# Recognition of a bacterial RNA methyltransferase by a designed nanobody

Target, bacterial ribosomal RNA small subunit methyltransferase A: MKAKKSYGQHFLVNESLARSIADAAIELSDKYPVLEIGPGKGVLTKYFYEKGMRFKSVESDLDMIEYLQSTFPDIDMHLIFKDILKLDLNDVFDEEFVLFGNFPYNISSQILFKMLDYKNKIPIMIGMFQKEVAERIIAFPGNKDYGILSVLVQAYYTGKIIFRVKPGSFNPPPRVDSAVIKLERKDKLTLDCNESLFKTIVKSTFNKRRKMIRNTLKSLIDDDEVLKDDFFTKRPEQLSLDDFVDLTNKIEPFISFK

Starting binder, a nanobody of 125 residues: DVQLVESGGGLVQPGGSLRLSCAASGFTENIFEMGWFRQAPGKEREFIGAIIWYFGITYYAISERGRFTISRDNSKNTLYLQMNSLRPEDTAVYYCAAETFLSLLEDNGDDYNYWGQGTLVTVSS

A model of the two together, with the target as the first chain:
């Protein structure tokens, strides 16, 4: 089976690593079913299948679906032929589930936002990303990788890299390193602020990440006297999640209504 | 391939109304945010407002509060700007801009990744 560049296909060929990655989801399998995104040739899928786990695998490439059907008897009951971005995750399981997979660069952010939309159903994500994307997701304030995705994901999930993966573990090898992260949902699924305004503030301040937040907020508020505090000389990459929550509450009385 | 095309500009009298449209086409990745900007002669480009497309959240520059309304048509990938109570100082070239989900992975500068060519609005007697 030849990898297709249009789907961003890189097939994991390191069996020991594949086992270790699959085991991260398998150790949760008594509690949660698994939704696998992009099974490919089933390198990870086979461990779920052999275990008799509760799982589904969503795949948009018909050639991969056919390959899996020819390779694994009775796999059809586990397969969903659909674009993950169009799949209603409420239709997959009637319970909470682990989101699992190898996430192509071109849809990485959309998969993360899909996880956030379904956070009530997804206590854990275990995902393989390009290293730079993984580092951005888990970055802390002041780190060069810290950005919009860091803040928005970390509002509801904590995360860590559990495996680092070199290009030589794939065929064909990708141009960059990969990493597997584990994201665990926080107990509290709300923020102590207006969440719509929070998203607006995070998005607008990071549009000018090399600028003081005073400069980006000037256009959004009624009275810039509040912006004279030294706090507003900070750049957005210096603000923690708690800082963004506090910022949201502080400027809300002065912001233009919707 | 990727295009943002503004339309609906023109000449309008003070106190009048005008509706601008921005049609987005040729995007291979989904749009995350779209916004409106304007640039008057001899002035810097000025933010008007935006909609975070994915969340459906609309926000505005304070200078335009109450007069301008941003809306969208998801089925047509079209952004709208309804401008009411127009004044001569609203005369400008109006631009549409967009950012995709893919661009969220990039360390971009100060502005959106995609821009239209603009539509001229002239408010004059």
């Amino acid at each position: 089976m030849k990898a297709k560049k249009s789907y961003g296909q890189h097939f994991l060929v390191n069996e020991s690593l594949a086992r270790s990655i699959a085991d991260a989801a398998i150790e949760l399998s008594d509690k949660y079913p698994v939704l696998e995104i992009g099974p490919g040739k089933g390198v990870l899928t086979k461990y779920f299948y052999e275990k008799g786990m509760r799982f589904k695998s969503v795949e948009s490439d018909l050639d991969m679906i056919e390959y899996l059907q020819s390779t694994f008897p009775d796999i059809d009951m586990h397969l969903i032929f659909k674009d993950i971005l169009k799949l209603d995750l409420n239709d997959v399981f009637d319970e909470e589930f682990v989101l699992f997979g190898n996430f192509p660069y071109n849809i990485s952010s959309q998969i993360l936002f899909k996880m956030l939309d379904y956070k009530n159903k997804i206590p854990i994500m275990i995902g393989m990303f390009q290293k730079e994307v993984a580092e951005r997701i888990i970055a802390f304030p002041g780190n060069k990788d810290y950005g919009i995705l860091s803040v928005l994901v970390q509002a509801y999930y904590t995360g860590k890299i559990i495996f680092r993966v070199k290009p030589g573990s794939f065929n064909p090898p990708p141009r960059v390193d990969s990493a597997v992260i584990k994201l665990e949902r926080k107990d509290k699924l709300t923020l102590d602020c207006n969440e719509s305004l929070f998203k607006t503030i995070v998005k607008s301040t990071f549009n000018k990440r090399r600028k003081m937040i005073r400069n980006t907020l000037k256009s959004l508020i009624d009275d810039d006297e509040v912006l004279k505090d030294d706090f507003f000389t900070k750049r957005p990459e210096q603000l923690s999640l708690d800082d963004f929550v506090d910022l949201t509450n502080k400027i809300e009385p002065f912001i233009s209504f919707k | 391939d990727v295009q943002l095309v503004e339309s609906g500009g023109g000449l309008v009298q003070p106190g009048g109304s005008l509706r601008l449209s921005c049609a987005a086409s040729g995007f291979t990745e989904n749009i995350f945010e779209m916004g409106w900007f304007r640039q008057a002669p001899g002035k810097e480009r000025e933010f008007i407002g935006a909609i975070i497309w994915y969340f459906g959240i609309t926000y505005y520059a304070i200078s335009e509060r109450g007069r301008f309304t941003i809306s969208r048509d998801n089925s047509k990938n079209t952004l709208y700007l309804q401008m009411n109570s127009l004044r001569p100082e609203d005369t400008a070239v109006y631009y549409c801009a967009a950012e995709t989900f893919l661009s969220l992975l990039e360390d971009n500068g100060d502005d959106y990744n995609y821009w239209g060519q603009g539509t001229l609005v002239t408010v004059s007697s």

The site was largely helical. Near its centre, the aromatic ring of target F113 and the long, positively charged side chain of target K203 each met residues from all three binding loops, CDR1 to CDR3. The target also presented an acid, D117, beside F113, and a basic stretch, K208 to R210, toward CDR3. Outside the loops, binder framework residue I62 made a backbone hydrogen bond with target S219.

Both chains are numbered sequentially, without an antibody numbering scheme, and all mutations were in the binder. Every structure and outcome here was computed rather than measured, and real binding may differ.

## Round 1: Y54E and D110W

Binder Y54, in CDR2, lay against target F113 and hydrogen-bonded to target D117, while binder D110, in CDR3, touched target K208. The variant's predicted affinity, set against the starting design, came out far behind. The nanobody shifted position, with E54 hydrogen-bonding to target S196 and W110 grazing target R209. Replacing a ring with an acid beside target D117 probably brought repulsion, although the bulky tryptophan may have contributed.

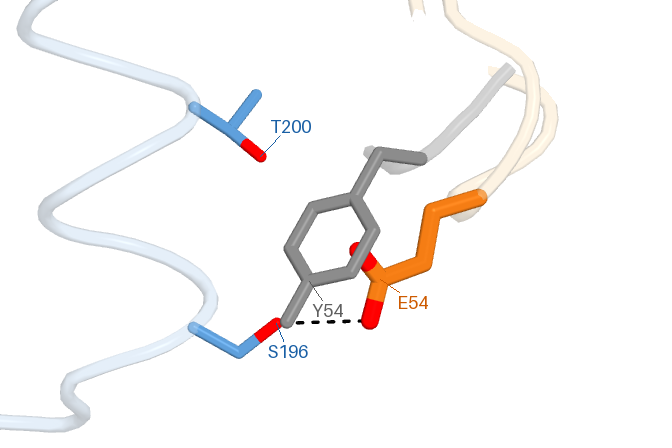
Y54E near target S196 and T200, with the old binder laid onto the new pose, the old side chain gray, the new one orange and target residues blue. In every panel, a dashed line is a polar contact in that particular model; a bond that most other predictions lack is treated as absent in the text.

## Round 2: Y59V and D111L

Binder Y59, in CDR2, rested on target T200, and binder D111, in CDR3, brushed target N207. The variant was expected to show far weaker binding than the starting design. No reliable placement on the target emerged. Valine may have been too short to replace the tyrosine's packing, but its effect could not be separated from that of D111L.

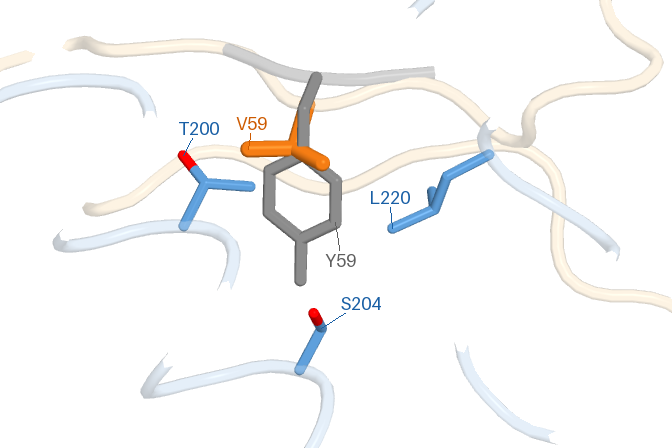
Y59V laid onto the earlier design's pose, with target T200, S204 and L220.

## Round 3: Y54F and D110G

These mutations removed the hydroxyl of binder Y54, which contacted target F113 and D117, and the side chain of binder D110, which met target K208. As modelled, the sequence bound with essentially unchanged tightness, and the starting design was retained. Binder F54 packed against both target partners without the hydrogen bond, and binder G110 skimmed target N207. The ring therefore appeared to matter more than its hydroxyl, unless the mutations offset each other.

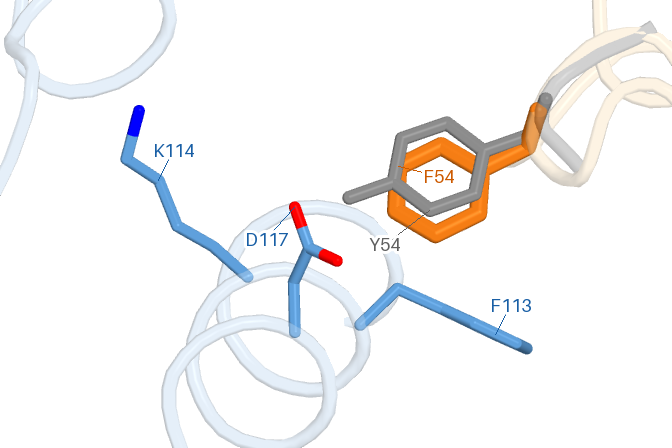
Y54F with target F113, K114 and D117.

## Round 4: N30H and L105D

Binder N30, in CDR1, hydrogen-bonded to target Q110, and binder L105, in CDR3, nestled among target Y105, S109 and V133. In the prediction, the pair seemed to diminish affinity relative to the starting design. The binder adopted another pose, in which its H30 hydrogen-bonded to target D117 and its D105 found no lasting partner. A charged side chain was probably ill suited to the partly nonpolar patch that leucine had covered.

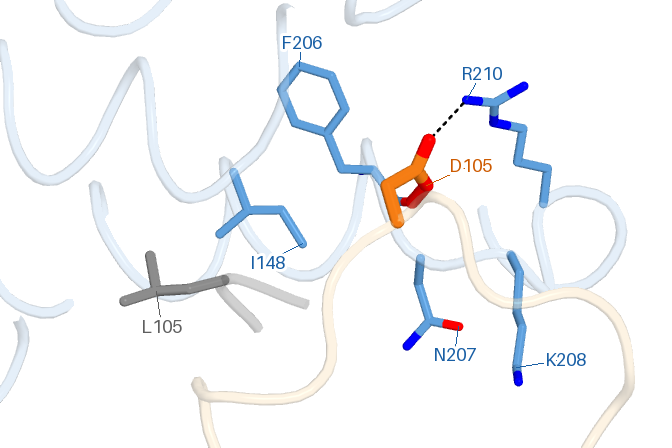
L105D with target I148, F206, N207, K208 and R210, the old binder laid onto the new pose.

## Round 5: Y54S and L105G

Two binder side chains were cut back: Y54, which met target F113 and D117, and L105, which met target Y105, S109 and V133. Computed affinity came out behind that of the starting design. In an altered pose, binder S54 just reached target T200 and binder G105 held no consistent contact. Lost nonpolar packing at either or both positions was the likely cause.

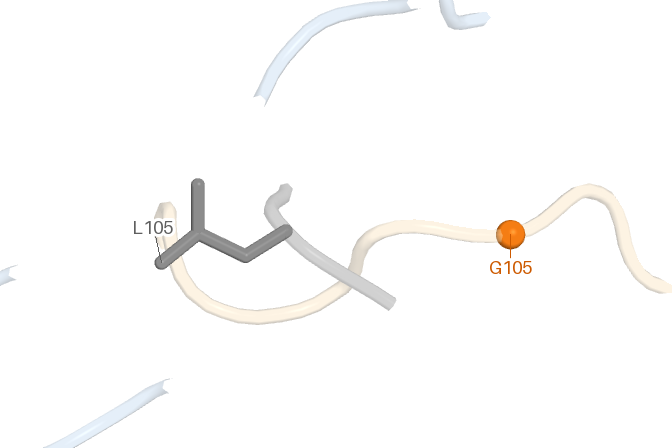
L105G with the old binder laid onto the new pose and no target residue close enough to draw.

## Round 6: Y54H and E99Y

Binder Y54 spanned target F113 and D117, while binder E99, in CDR3, formed a salt bridge with target K203. The variant was predicted to show stronger binding than the starting design and became the best design so far.

Binder H54 preserved the packing against target F113 and the hydrogen bond to target D117, and binder Y99 lay against target K203. Elsewhere, binder L104 reached target I148, binder D107 moved its salt bridge from target R210 to R136, close to the like-charged target D145, and binder D110 left target K208. Tyrosine plausibly suited the lysine's hydrocarbon stem while binder E33 still paired with its charge, but neither mutation could be credited alone.

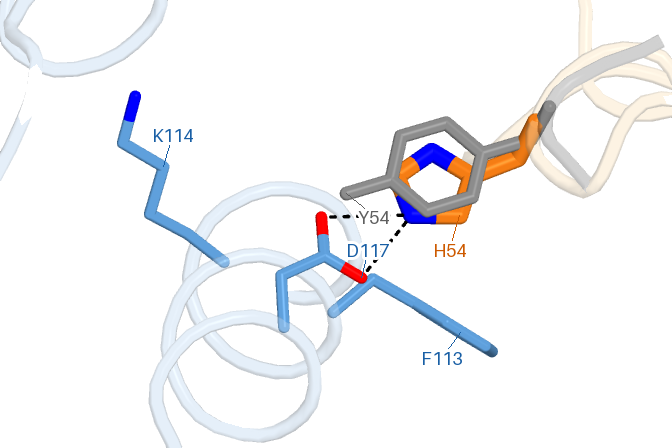
Y54H with target F113, K114 and D117.

## Round 7: E33D and N108P

Binder E33, in CDR1, was salt-bridged to target K203, and binder N108, in CDR3, grazed target R209. The sequence containing both mutations bound more tightly in the model than the round 6 design, and both were carried forward.

Binder D33 kept the salt bridge, P108 settled against target R136 and R209, and binder Y99 reached target I148. Binder N30 lost its hydrogen bond to target Q110, and binder D107 left both target R136 and D145. Proline may have stiffened the loop in a useful shape, and the shorter acid may have held the lysine with less loss of freedom.

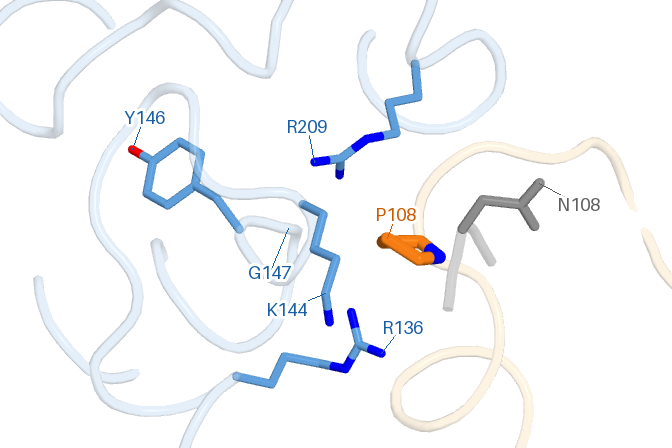
N108P with target R136, K144, Y146, G147 and R209.

## Round 8: D33E and H54D

Binder D33 paired with target K203, and binder H54 engaged target F113 and D117. The mutations seemed to diminish predicted affinity sharply relative to the best design so far, leaving no dependable pose. Glutamate at position 33 had been tolerated earlier, so the likelier cause was an acid at position 54 facing target D117, as in round 1.

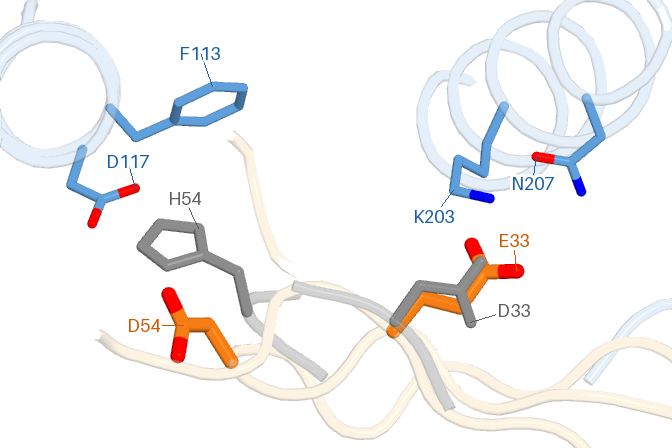
D33E and H54D laid onto the earlier design's pose, with target F113, D117, K203 and N207.

## Round 9: D33E and I52Y

Binder D33, the salt-bridge partner of target K203, was lengthened again, together with a change to CDR2 residue I52, which lay against target K199 and K203. Predicted affinity came out far behind that of the best design so far, and the binding geometry was unresolved. Tyrosine may have been too large for the space beside the two lysines.

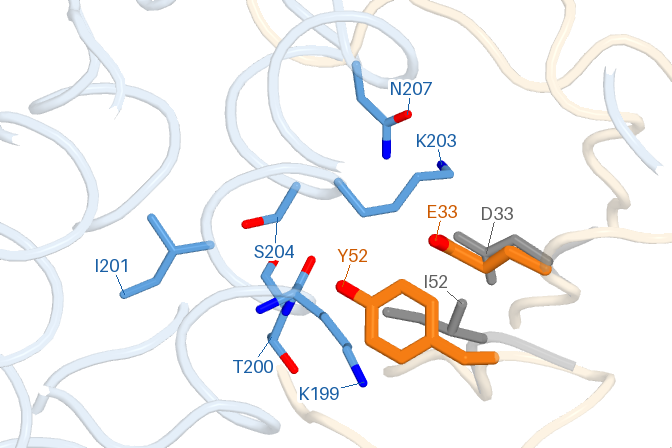
I52Y and D33E laid onto the earlier design's pose, with target K199, T200, I201, K203, S204 and N207.

## Round 10: F32Y and Y99R

Binder F32, in CDR1, contacted target F113 and K203, and binder Y99 contacted target I148 and K203. The variant was expected to show much weaker binding than the best design so far and could not be placed with confidence. Arginine probably put positive charge beside target K203, while the added hydroxyl at position 32 may have been costly to bury.

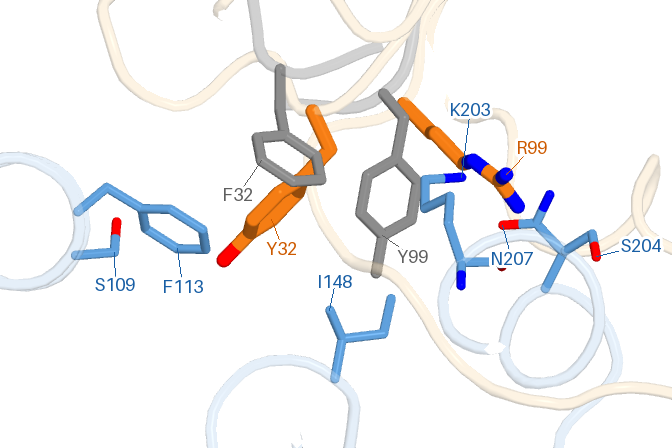
F32Y and Y99R laid onto the earlier design's pose, with target S109, F113, I148, K203, S204 and N207.

## Round 11: Y99L and Y112I

Two CDR3 tyrosines became aliphatic: Y99, which rested on target I148 and K203, and Y112, which lightly touched target K203 and N207. As computed, this sequence bound far more loosely than the best design so far, with no well-defined complex. Since neither mutation added charge, nonpolar character alone apparently could not replace a tyrosine at one or both positions.

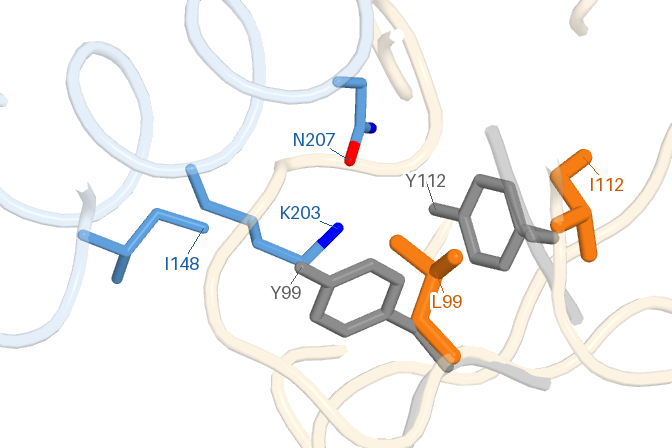
Y99L and Y112I laid onto the earlier design's pose, with target I148, K203 and N207.

## Round 12: N30D and I57L

Binder N30 by now only brushed target Q110, while binder I57, in CDR2, lay on target S196 and K199. The pair seemed to diminish modelled affinity greatly compared with the best design so far.

Binder D30 packed against target Q110, and binder L57 added target T200 to its neighbours. Further contacts appeared, including binder F32 with target I148, but binder F101 lost its backbone hydrogen bond to target S109, and binder L105 left target Y105 and S109. These mixed changes did not explain so large a decline.

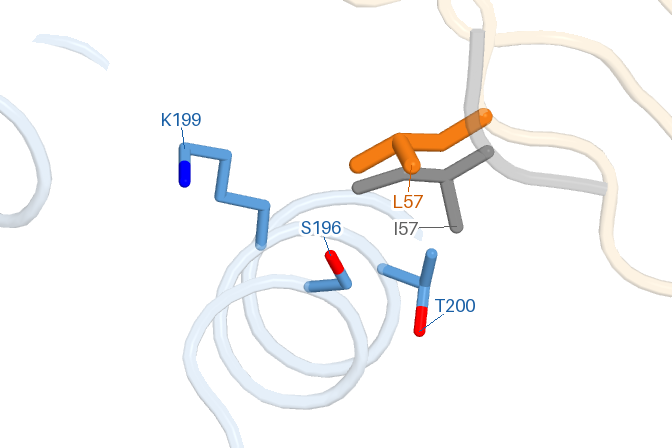
I57L with target S196, K199 and T200.

## Round 13: Y99R and Y112A

Binder Y99 covered target I148 and K203, with binder Y112 at the fringe of target K203 and N207. The variant's computed affinity fell far behind that of the best design so far, and no trustworthy pose was found. Repulsion between arginine and target K203 again offered an explanation, possibly compounded by the loss of both rings.

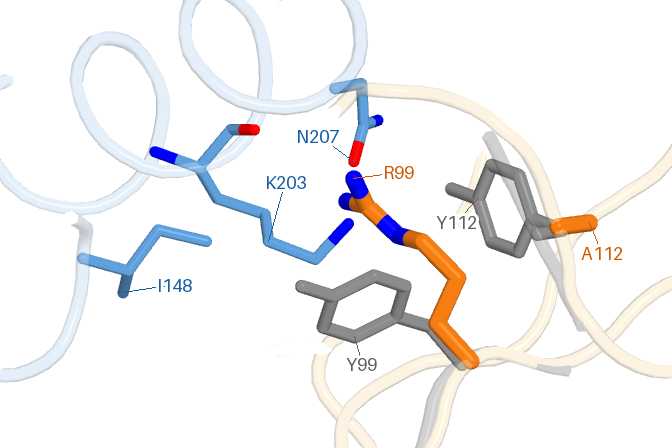
Y99R and Y112A laid onto the earlier design's pose, with target I148, K203 and N207.

## Round 14: I52Y and H54D

In CDR2, I52 touched target K199 and K203, and H54 touched target F113 and D117. Far weaker binding was predicted for the variant than for the best design so far, and its placement was uncertain. Each mutation had already fared poorly alongside D33E. Keeping binder D33 did not rescue them, consistent with crowding at position 52, repulsion at position 54, or both.

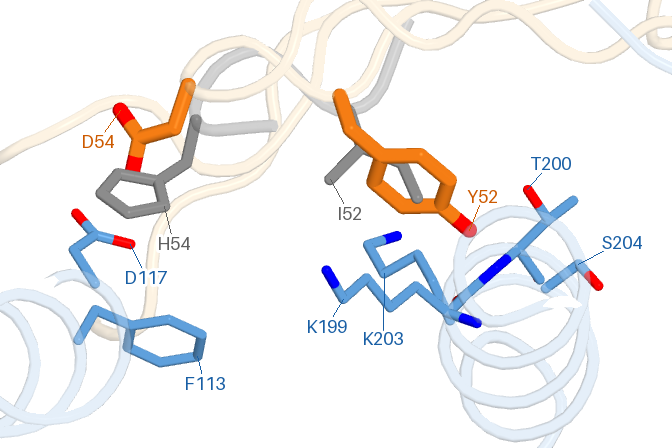
I52Y and H54D laid onto the earlier design's pose, with target F113, D117, K199, T200, K203 and S204.

## Round 15: D107P and D110G

In CDR3, D107 no longer had a steady partner, and D110 only skimmed target F206 and N207. The sequence containing both mutations was predicted to bind more tightly than the best design so far, which it replaced.

Binder P107 packed against target R136, while binder G110 lay lightly along target F206, N207 and K208. Binder N30 regained its hydrogen bond to target Q110, and binder F32 reached target I148, although some contacts lapsed, including the bond from binder F101 to target S109. D110G had accompanied an even result in round 3, hinting that proline helped by shaping the loop, but that comparison involved a different background.

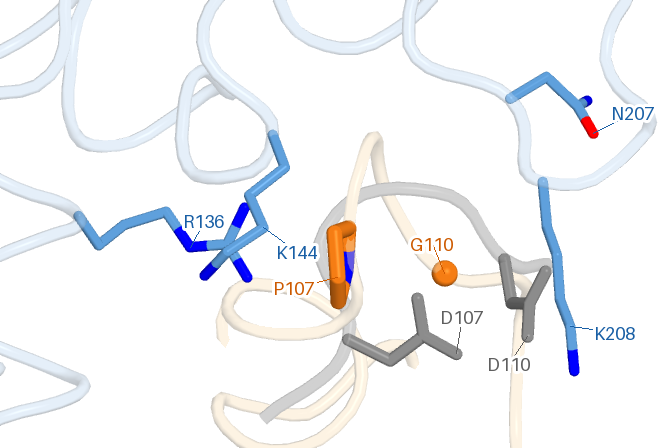
D110G and D107P with target R136, K144, N207 and K208.

## Round 16: I57V and P108L

Binder I57 contacted target S196 and K199, and binder P108 now rested on target F206 and E237. The mutations seemed to leave predicted affinity about level with the best design so far and were not adopted. Binder V57 retained only target S196, and the backbone of binder L108 hydrogen-bonded to target R210. Binder P107 left target R136, while binder H54 and L104 gained hydrogen bonds to target F113 and R136, respectively. New polar contacts may have balanced the lost packing.

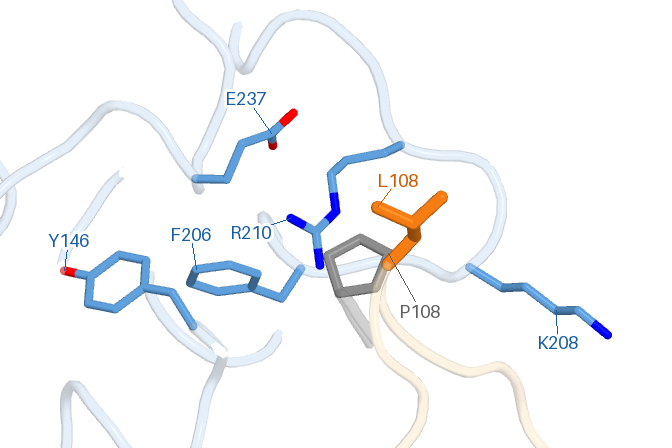
P108L with target Y146, F206, K208, R210 and E237.

## The final design and what the target favored

The best design overall came from round 15: DVQLVESGGGLVQPGGSLRLSCAASGFTENIFDMGWFRQAPGKEREFIGAIIWHFGITYYAISERGRFTISRDNSKNTLYLQMNSLRPEDTAVYYCAAYTFLSLLEPPGGDYNYWGQGTLVTVSS

It carried E33D, Y54H, E99Y, D107P, N108P and D110G. Its predicted binding was far better than that of the starting design, and its interface was modelled with confidence.

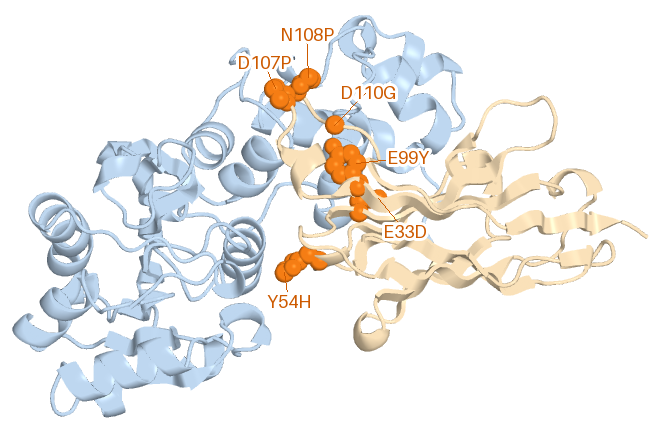
The whole final complex, with the target pale blue, the binder pale orange and side chains that differ from the start as orange spheres.

The predictions favored a binder that surrounded target K203 with an acid at position 33 and aromatic rings at positions 32 and 99, both of which also reached target I148. Binder Y112 added a hydrogen bond to the same lysine. At binder position 54 they favored a ring against target F113, with histidine also able to hydrogen-bond to target D117.

Around this core, binder I52, F55, I57 and Y59 supplied nonpolar packing along target S196, K199 and T200, and binder I62 held target S219 through its backbone. In CDR3, the favored design had leucines at 104 and 105 against target I148 and V133, and prolines at 107 and 108 against target R136 and F206. Acids at binder positions 107 and 110 appeared unnecessary despite the basic surface nearby.

The predictions disfavored binders with an acid or serine at 54, tyrosine at 52, arginine or leucine at 99, or aspartate or glycine at 105. Variants containing F32Y, Y59V with D111L, N30D with I57L, or a replacement for Y112 also fared poorly. Because mutations always came in pairs, these preferences for individual positions remain inferences.